# Mutating an antibody Fv against an Imm45 family immunity protein

The target is an Imm45 family immunity protein from Paracidovorax.

Target sequence: MTEKINLANHQENLERGCILRCESNVDNQVDAVDLMIIELNINKEREYALLIITGYKAGLIYTILPKESFPSTEEGHVIDIEWLRSNWNKWGYLGFAEKDVYVIKNA

Starting Fv, numbered sequentially along each chain: VH: QVQLVQSGAEVKKPGASVKVSCKASGYISTRYYINWVRQAPRQGLEWMGMINPSNGSARYAQKFKDRVTMTRDTSTSTVYMELSSLRSEDTAVYYCARTYLDGFYFAGWYWGQGTLVTVSS VL: DIVMTQTPLSLSVTPGQPASISCRSSESLEQTFRPTNLYWYLHKPGQPPQLLIYLVSNRESGVPDRFSGSGSGTDFTLKISRVEAEDVGVYYCMQATQNPLTFGGGTKVEIK

The two are predicted to dock like this:
Amino acid sequence: MTEKINLANHQENLERGCILRCESNVDNQVDAVDLMIIELNINKEREYALLIITGYKAGLIYTILPKESFPSTEEGHVIDIEWLRSNWNKWGYLGFAEKDVYVIKNA
Amino acid sequence: QVQLVQSGAEVKKPGASVKVSCKASGYISTRYYINWVRQAPRQGLEWMGMINPSNGSARYAQKFKDRVTMTRDTSTSTVYMELSSLRSEDTAVYYCARTYLDGFYFAGWYWGQGTLVTVSS
Amino acid sequence: DIVMTQTPLSLSVTPGQPASISCRSSESLEQTFRPTNLYWYLHKPGQPPQLLIYLVSNRESGVPDRFSGSGSGTDFTLKISRVEAEDVGVYYCMQATQNPLTFGGGTKVEIK
Repeated sequence: MTEKINLANHQENLERGCILRCESNVDNQVDAVDLMIIELNINKEREYALLIITGYKAGLIYTILPKESFPSTEEGHVIDIEWLRSNWNKWGYLGFAEKDVYVIKNA
Repeated sequence: QVQLVQSGAEVKKPGASVKVSCKASGYISTRYYINWVRQAPRQGLEWMGMINPSNGSARYAQKFKDRVTMTRDTSTSTVYMELSSLRSEDTAVYYCARTYLDGFYFAGWYWGQGTLVTVSS
Repeated sequence: DIVMTQTPLSLSVTPGQPASISCRSSESLEQTFRPTNLYWYLHKPGQPPQLLIYLVSNRESGVPDRFSGSGSGTDFTLKISRVEAEDVGVYYCMQATQNPLTFGGGTKVEIK
């Protein structure tokens, strides 16, 4: 069973490999775009990106998140959830508000 | 061919509300957004916000956030923009515009004919 | 909010001569893996706005090839190689890189 929590209410920092589901329901059908948080080491610096994993655009990188998106400490491989919510209008998937986005955690 | 038909012109007094409709016809695909853009006399175009008619989710420009509400009626393929606490500076032509969202950009801008709203004492 | 600044505010152009309109954004519109969401519109009295150029430089279907767009970063330009009587109106740039979507202040083009 896959548990999903609305991004607007999600309290934990997000690990790499987490999926952000951007939902748009049409006529009783779920229409969604899934983004995976992935880690990059471009220019020998750790960076995180949003990878599209569903639909026609699957396999394309949507955006590379700025360094402010993750804690400056050497904690695990996480995205700062408060930063992500506060910056979704600029860095999130175009056309979806944070209230239309769900975090998918695989058990 | 996509067509957007808006409701007719309205005259309102300061402090009242106005609700403009925008009905879509023609070819329909998923992930359309309806934008609302206005133009006051001798002024430029001003984006007010947009609504996703499939789930009713709306986003508003900060200037209008406290006074504008966008809704939809899926049974009639119609969206509505309601602007409250009208002032004389709200006199403008109000346009709806439908866009296709590719995910990377907005495409396929189709505009309604415009609705004149006049606010006068 | 991204502020879009257009210059000039108005142009009076002899028929057949070129025109150039500048649009500057308050912050970069560049995206690493996405096209630049910069659009140009023509608004004629009594008509809805007409899309001319999408994604900086792509002409919308039915737009004459005398219209061209260019630019990057914060600086964008619309050029009309030969202005014709039908080109009269107010030209707007718009960004859709982030919410809210914002228009430039407009440039009025007239024939002299």

Every structure and outcome here reflects a computed view of the interface, and none comes from a laboratory measurement.

## Round 1: heavy-chain F104L

With heavy-chain F104L, predicted affinity falls sharply from that of the starting design, our first incumbent. The phenylalanine, in CDR-H3, rests against target I52, K57, L60 and Y62, whereas the leucine variant cannot be placed reliably on the target. Leucine is also hydrophobic, so this patch probably needs the size or flat face of the ring. The incumbent stays.

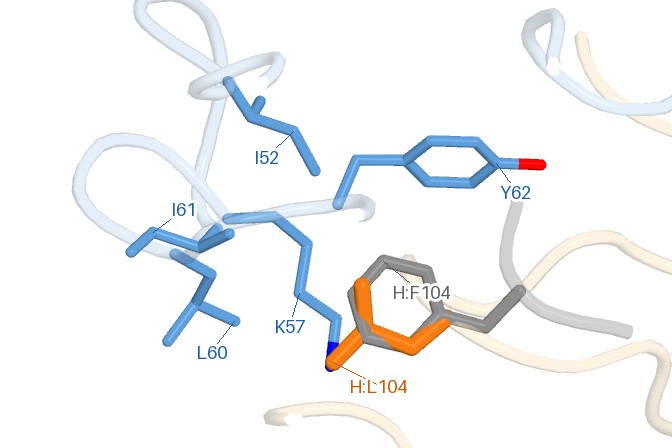
Heavy-chain F104L, with the old side chain in gray, the new one in orange, and target I52, K57, L60, I61 and Y62 in blue. These views use one predicted model apiece and draw its polar contacts as dashes; the text goes by what most predictions agree on, which may be fewer bonds.

## Round 2: light-chain R34I

Light-chain R34I is predicted to be severely damaging. This CDR-L1 arginine both lies against target Y62 and hydrogen-bonds to it, and without it the modelled complex becomes uncertain. Isoleucine is shorter and has no side-chain donor, which suggests that reach and polarity matter here. R34 is retained.

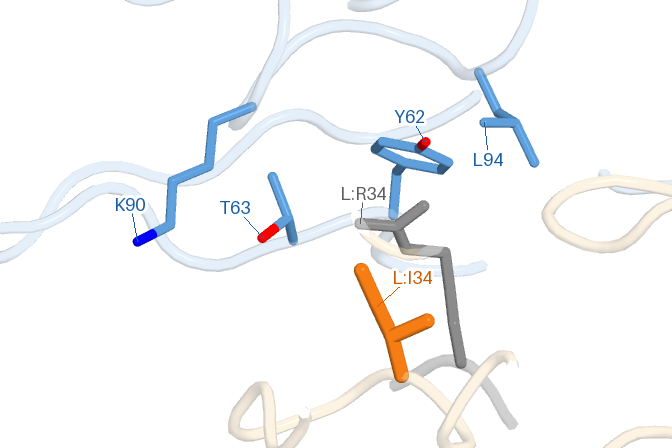
Light-chain R34I, overlaid on the earlier design's pose, with target Y62, T63, K90 and L94.

## Round 3: heavy-chain Y105A

The modelled interface deteriorates with heavy-chain Y105A, and the mutation is dropped. The CDR-H3 tyrosine only grazes target L94, yet the alanine variant has no dependable binding mode. So slight a contact does not explain the loss. The ring may instead support the shape of the loop that presents heavy-chain F104.

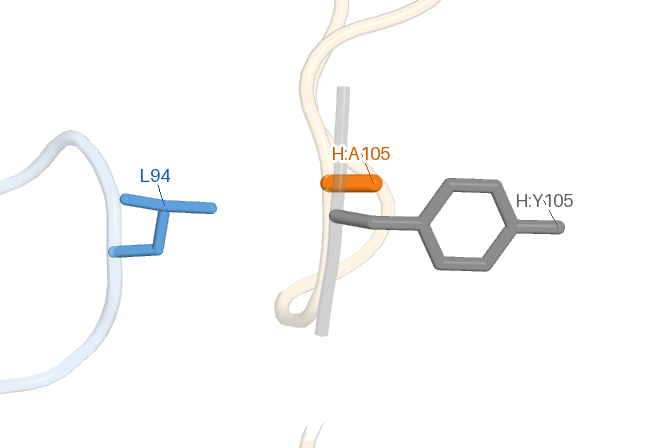
Heavy-chain Y105A beside target L94.

## Round 4: heavy-chain N55R

Heavy-chain N55R leaves predicted affinity essentially unchanged. In CDR-H2, the asparagine skims target E23, S24, N25 and D100. Arginine lies against target S24 and F96, hydrogen-bonds to the G95 backbone and forms a salt bridge with D100, but heavy-chain N52 loses its hydrogen bond to target S24. That loss, and the cost of ordering a flexible, charged side chain, may cancel the additions. The incumbent keeps N55.

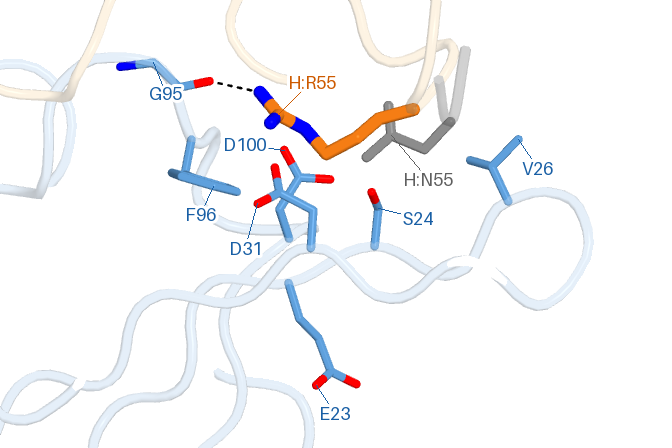
Heavy-chain N55R among target E23, S24, G95, F96 and D100.

## Round 5: heavy-chain R31Y

Heavy-chain R31Y is predicted to be tolerated, with no advantage, and is not adopted. This CDR-H1 position trades a salt bridge with target D31 for a glancing contact with target V33. Elsewhere, heavy-chain R59 gains a hydrogen bond to the target F96 backbone, while heavy-chain N52 loses its bond to target S24. The salt bridge appears dispensable, perhaps because water competes well for both charges.

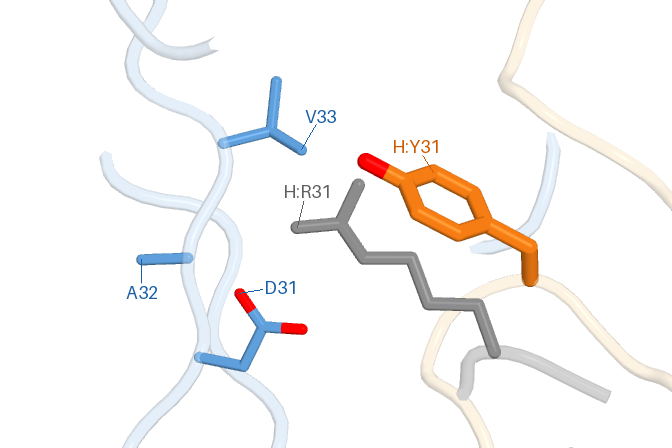
Heavy-chain R31Y near target D31, A32 and V33.

## Round 6: heavy-chain F104N

A large predicted loss follows heavy-chain F104N. The ring's packing against target I52, K57, L60 and Y62 gives way to a complex with no reliable arrangement. A small polar amide is probably a poor cover for this largely nonpolar surface. Together with the leucine result, this argues for a large aromatic side chain, and F104 stays.

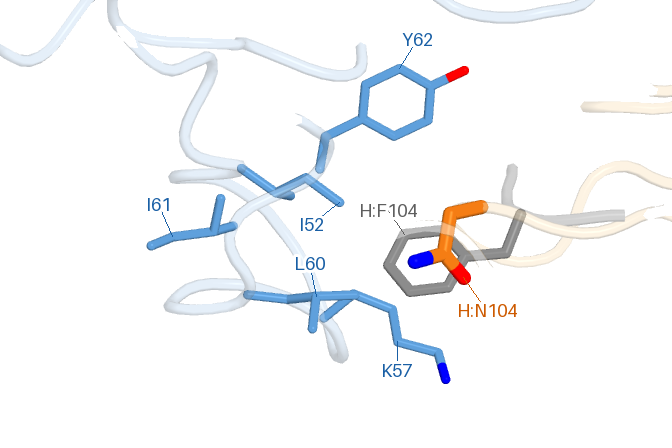
Heavy-chain F104N with target I52, K57, L60, I61 and Y62.

## Round 7: light-chain Q31L

Predicted affinity rises with light-chain Q31L. The CDR-L1 glutamine has no consistent partner, but leucine settles against target K90 and W91, where the lysine's methylene groups and the indole ring offer a plausible hydrophobic seat. Its neighbours engage too: light-chain T32 gains a backbone hydrogen bond to target T63 and contact with I64, and light-chain R34 now leans on target T63. This variant becomes the incumbent.

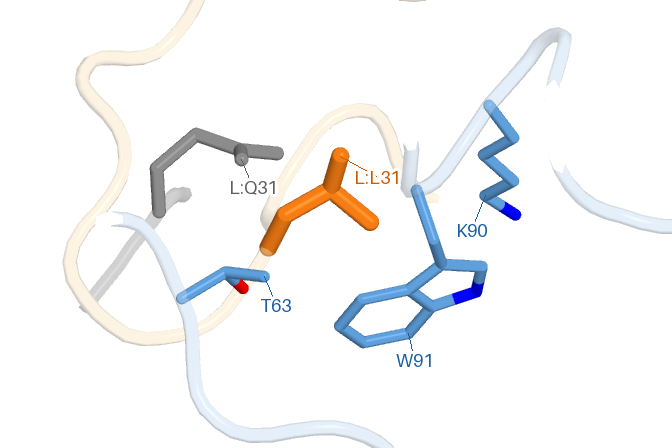
Light-chain Q31L beside target T63, K90 and W91.

## Round 8: light-chain L31I

The modelled interface holds steady with light-chain L31I. Isoleucine covers target K90 and W91 as leucine does, and light-chain R34 adds a hydrogen bond to the target K90 backbone. The site seems to accept either branching pattern in an aliphatic side chain of this size. With no clear gain, L31 remains.

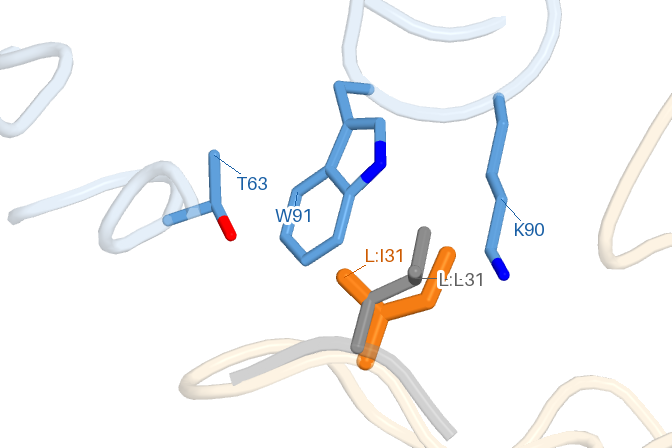
Light-chain L31I with target T63, K90 and W91.

## Round 9: light-chain N99H

Light-chain N99H is predicted to boost binding. Both residues at this CDR-L3 position make a backbone-to-backbone hydrogen bond with target N89. Histidine gives up a further backbone hydrogen bond to N89 but packs against that residue, and heavy-chain R59 recovers the bond to target N89 seen in the starting design. The imidazole may supply a broader contact surface than the amide. H99 joins light-chain L31 in the incumbent.

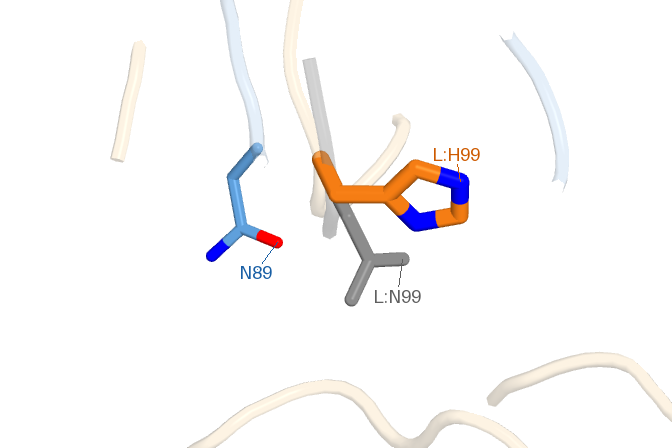
Light-chain N99H next to target N89.

## Round 10: heavy-chain L101N

The modelled interface improves with heavy-chain L101N, which is carried forward. Leucine, in CDR-H3, sits against target L94 and G95. Asparagine keeps contact with L94 and hydrogen-bonds to its backbone, while light-chain R34 gains a bond to the target W91 backbone. Even a hydrophobic target residue has polar main-chain atoms, and satisfying them is a likely source of the gain.

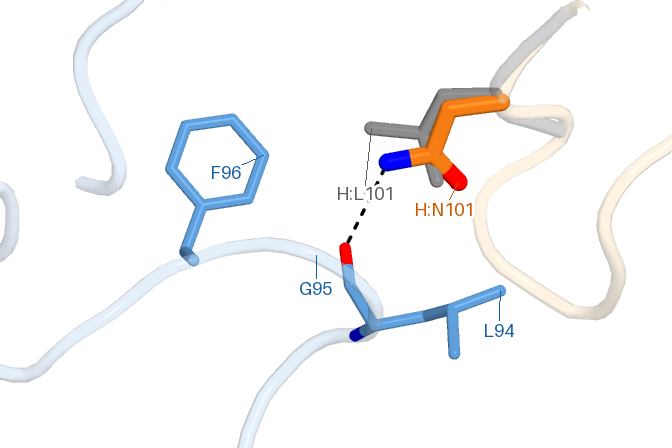
Heavy-chain L101N alongside target L94, G95 and F96.

## Round 11: light-chain T32E

Light-chain T32E brings neither a predicted gain nor a loss, so T32 stays. Glutamate preserves this CDR-L1 position's backbone hydrogen bond to target T63 and its packing against I64, though not the backbone pairing with I64. Light-chain R34 switches its hydrogen bond from the backbone of target W91 to that of K90, and heavy-chain N101 loses its packing against target L94. The new carboxylate finds no charged partner, which may be why it adds nothing.

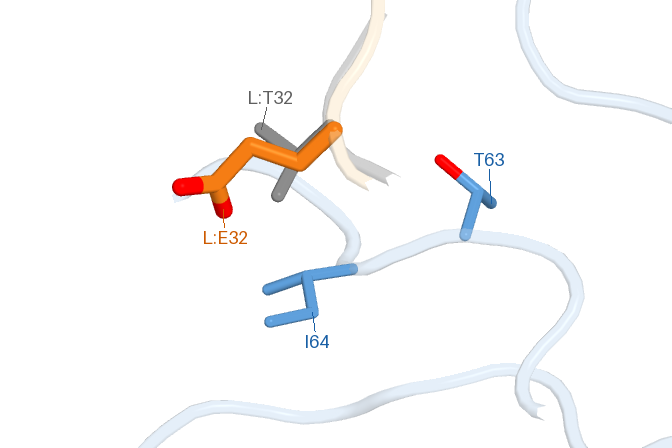
Light-chain T32E beside target T63 and I64.

## Round 12: heavy-chain G103Y

Heavy-chain G103Y is predicted to diminish binding. The CDR-H3 glycine hydrogen-bonds through its backbone to target Y62. Tyrosine keeps that bond and reaches target V33, I52, K57 and Y93, and heavy-chain N52 regains its bond to target S24. However, target K57 loses both its salt bridge with heavy-chain D102 and its contact with heavy-chain F104, and light-chain R34 no longer hydrogen-bonds to target Y62. The added ring seems to displace interactions worth more than its own. G103 is kept.

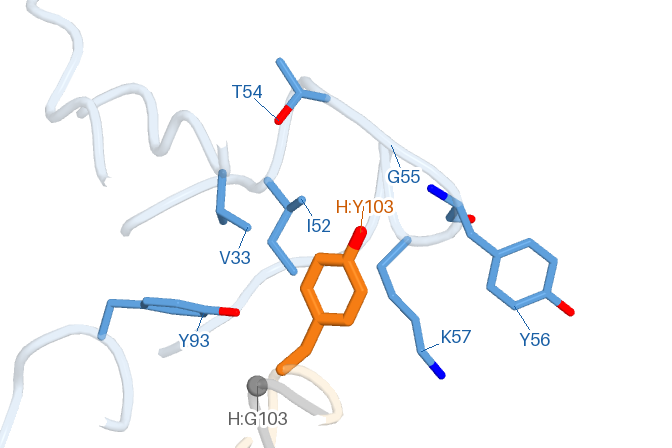
Heavy-chain G103Y amid target V33, I52, K57 and Y93.

## Round 13: heavy-chain G103V

Predicted affinity falls steeply with heavy-chain G103V. Valine presses against target K57, Y62 and Y93, but the backbone hydrogen bond to Y62 disappears. Heavy-chain Y33 also loses its bond to the target G95 backbone, and heavy-chain N101 its packing against target L94, although light-chain R34 gains a bond to the target K90 backbone. Glycine, which stays, probably allows a close fit that bulk disturbs, especially when it branches next to the main chain.

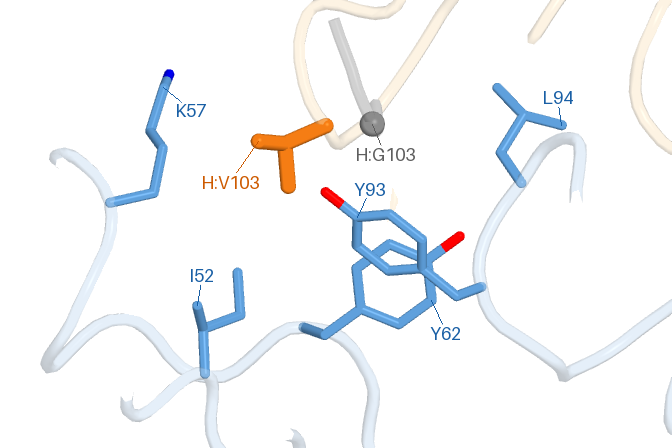
Heavy-chain G103V with target I52, K57, Y62, Y93 and L94.

## Round 14: light-chain L31W

Light-chain L31W produces a predicted loss and is set aside. Tryptophan still contacts target K90 and W91, and heavy-chain D102 gains a backbone hydrogen bond to target K57. Yet light-chain T32 loses its backbone bond to target T63, and light-chain R34 loses its contact with target T63 and its bond to the W91 backbone. The larger ring may push the rest of CDR-L1 out of position.

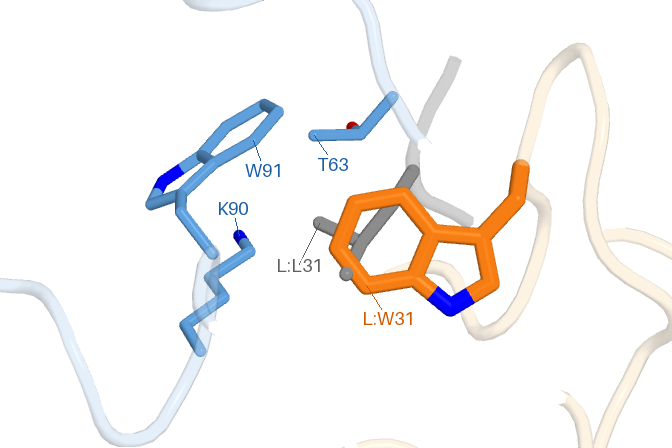
Light-chain L31W near target T63, K90 and W91.

## Round 15: heavy-chain Y105F

Heavy-chain Y105F is predicted to be neutral. Phenylalanine brushes target L94 just as tyrosine does, so the hydroxyl appears unnecessary. Read beside the alanine variant, this suggests that the ring is what counts, possibly as support for CDR-H3. The incumbent retains Y105.

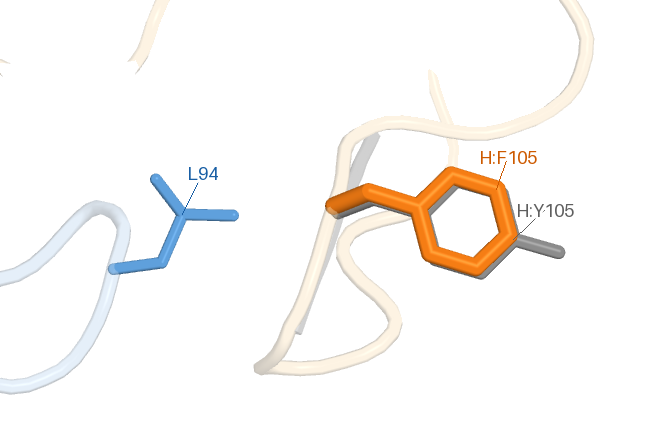
Heavy-chain Y105F next to target L94.

## Round 16: heavy-chain N55S

Predicted affinity stays level with heavy-chain N55S, and N55 remains. The asparagine makes only faint contact with target E23, S24 and N25, and serine only with N25. Since a long arginine and a short serine both make little difference, this position probably contributes little.

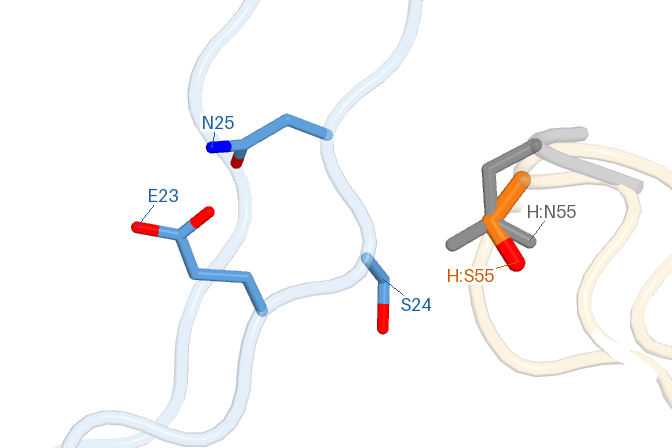
Heavy-chain N55S near target E23, S24 and N25.

## Round 17: light-chain L31Q

The modelled interface deteriorates with light-chain L31Q, a return to the starting residue. Where leucine nestles against target K90 and W91, glutamine hardly reaches K90. Light-chain T32 loses its backbone bond to target T63 and its packing against I64, and light-chain R34 parts from target T63. Renewed contact between heavy-chain F104 and target L60 does not compensate. This mirrors round 7 and supports the idea that leucine, which is kept, helps seat the surrounding loop.

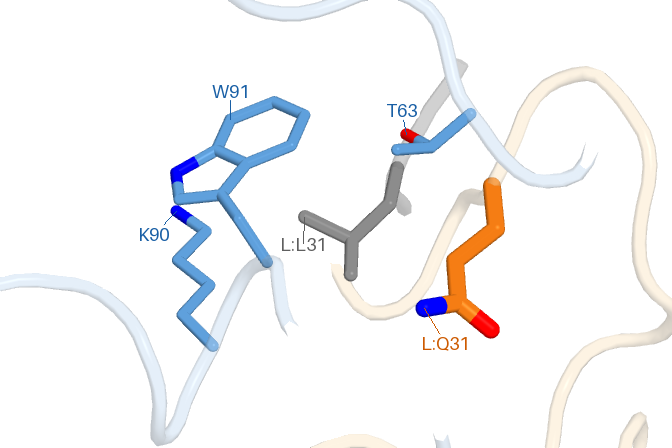
Light-chain L31Q with target T63, K90 and W91.

## The final design: light-chain Q31L/N99H and heavy-chain L101N

The best design of the series is the incumbent from round 10. Its interface is modelled with confidence, and it shows a large predicted gain over the starting Fv.

Final sequence: VH: QVQLVQSGAEVKKPGASVKVSCKASGYISTRYYINWVRQAPRQGLEWMGMINPSNGSARYAQKFKDRVTMTRDTSTSTVYMELSSLRSEDTAVYYCARTYNDGFYFAGWYWGQGTLVTVSS VL: DIVMTQTPLSLSVTPGQPASISCRSSESLELTFRPTNLYWYLHKPGQPPQLLIYLVSNRESGVPDRFSGSGSGTDFTLKISRVEAEDVGVYYCMQATQHPLTFGGGTKVEIK

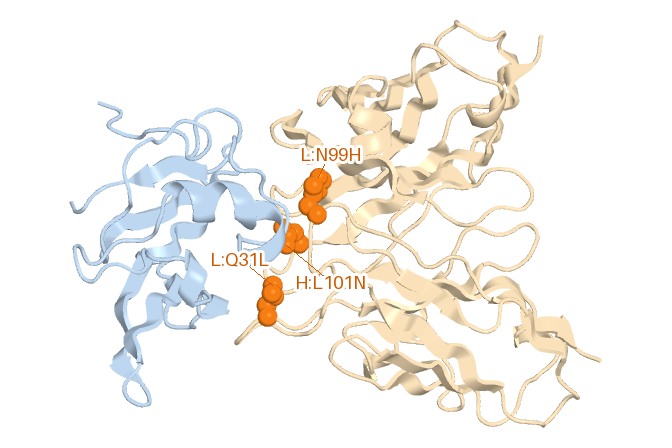
The whole final complex, with the target in pale blue, the binder in pale orange and the side chains that differ from the start as orange spheres.

## What this target wants from a binder

The predictions favor an interface carried by CDR-H3 and CDR-L1. In the heavy chain, they call for phenylalanine at 104 against target I52, K57 and Y62, glycine at 103, and an aromatic ring at 105. At heavy-chain 101, an asparagine that can hydrogen-bond to the target L94 backbone is preferred over leucine.

In the light chain, they favor a medium-sized aliphatic residue, leucine or isoleucine, at 31 against target K90 and W91, arginine at 34 to engage target Y62, and histidine at 99 against target N89. Heavy-chain 31 and 55 and light-chain 32 tolerate the substitutions tried, without predicted benefit.

The changes to avoid are removing the ring at heavy-chain 104 or 105, adding bulk at heavy-chain 103, replacing light-chain R34 with a short hydrophobic residue, and placing glutamine or tryptophan at light-chain 31. A side chain that makes new contacts can still lower predicted affinity when its neighbours lose theirs.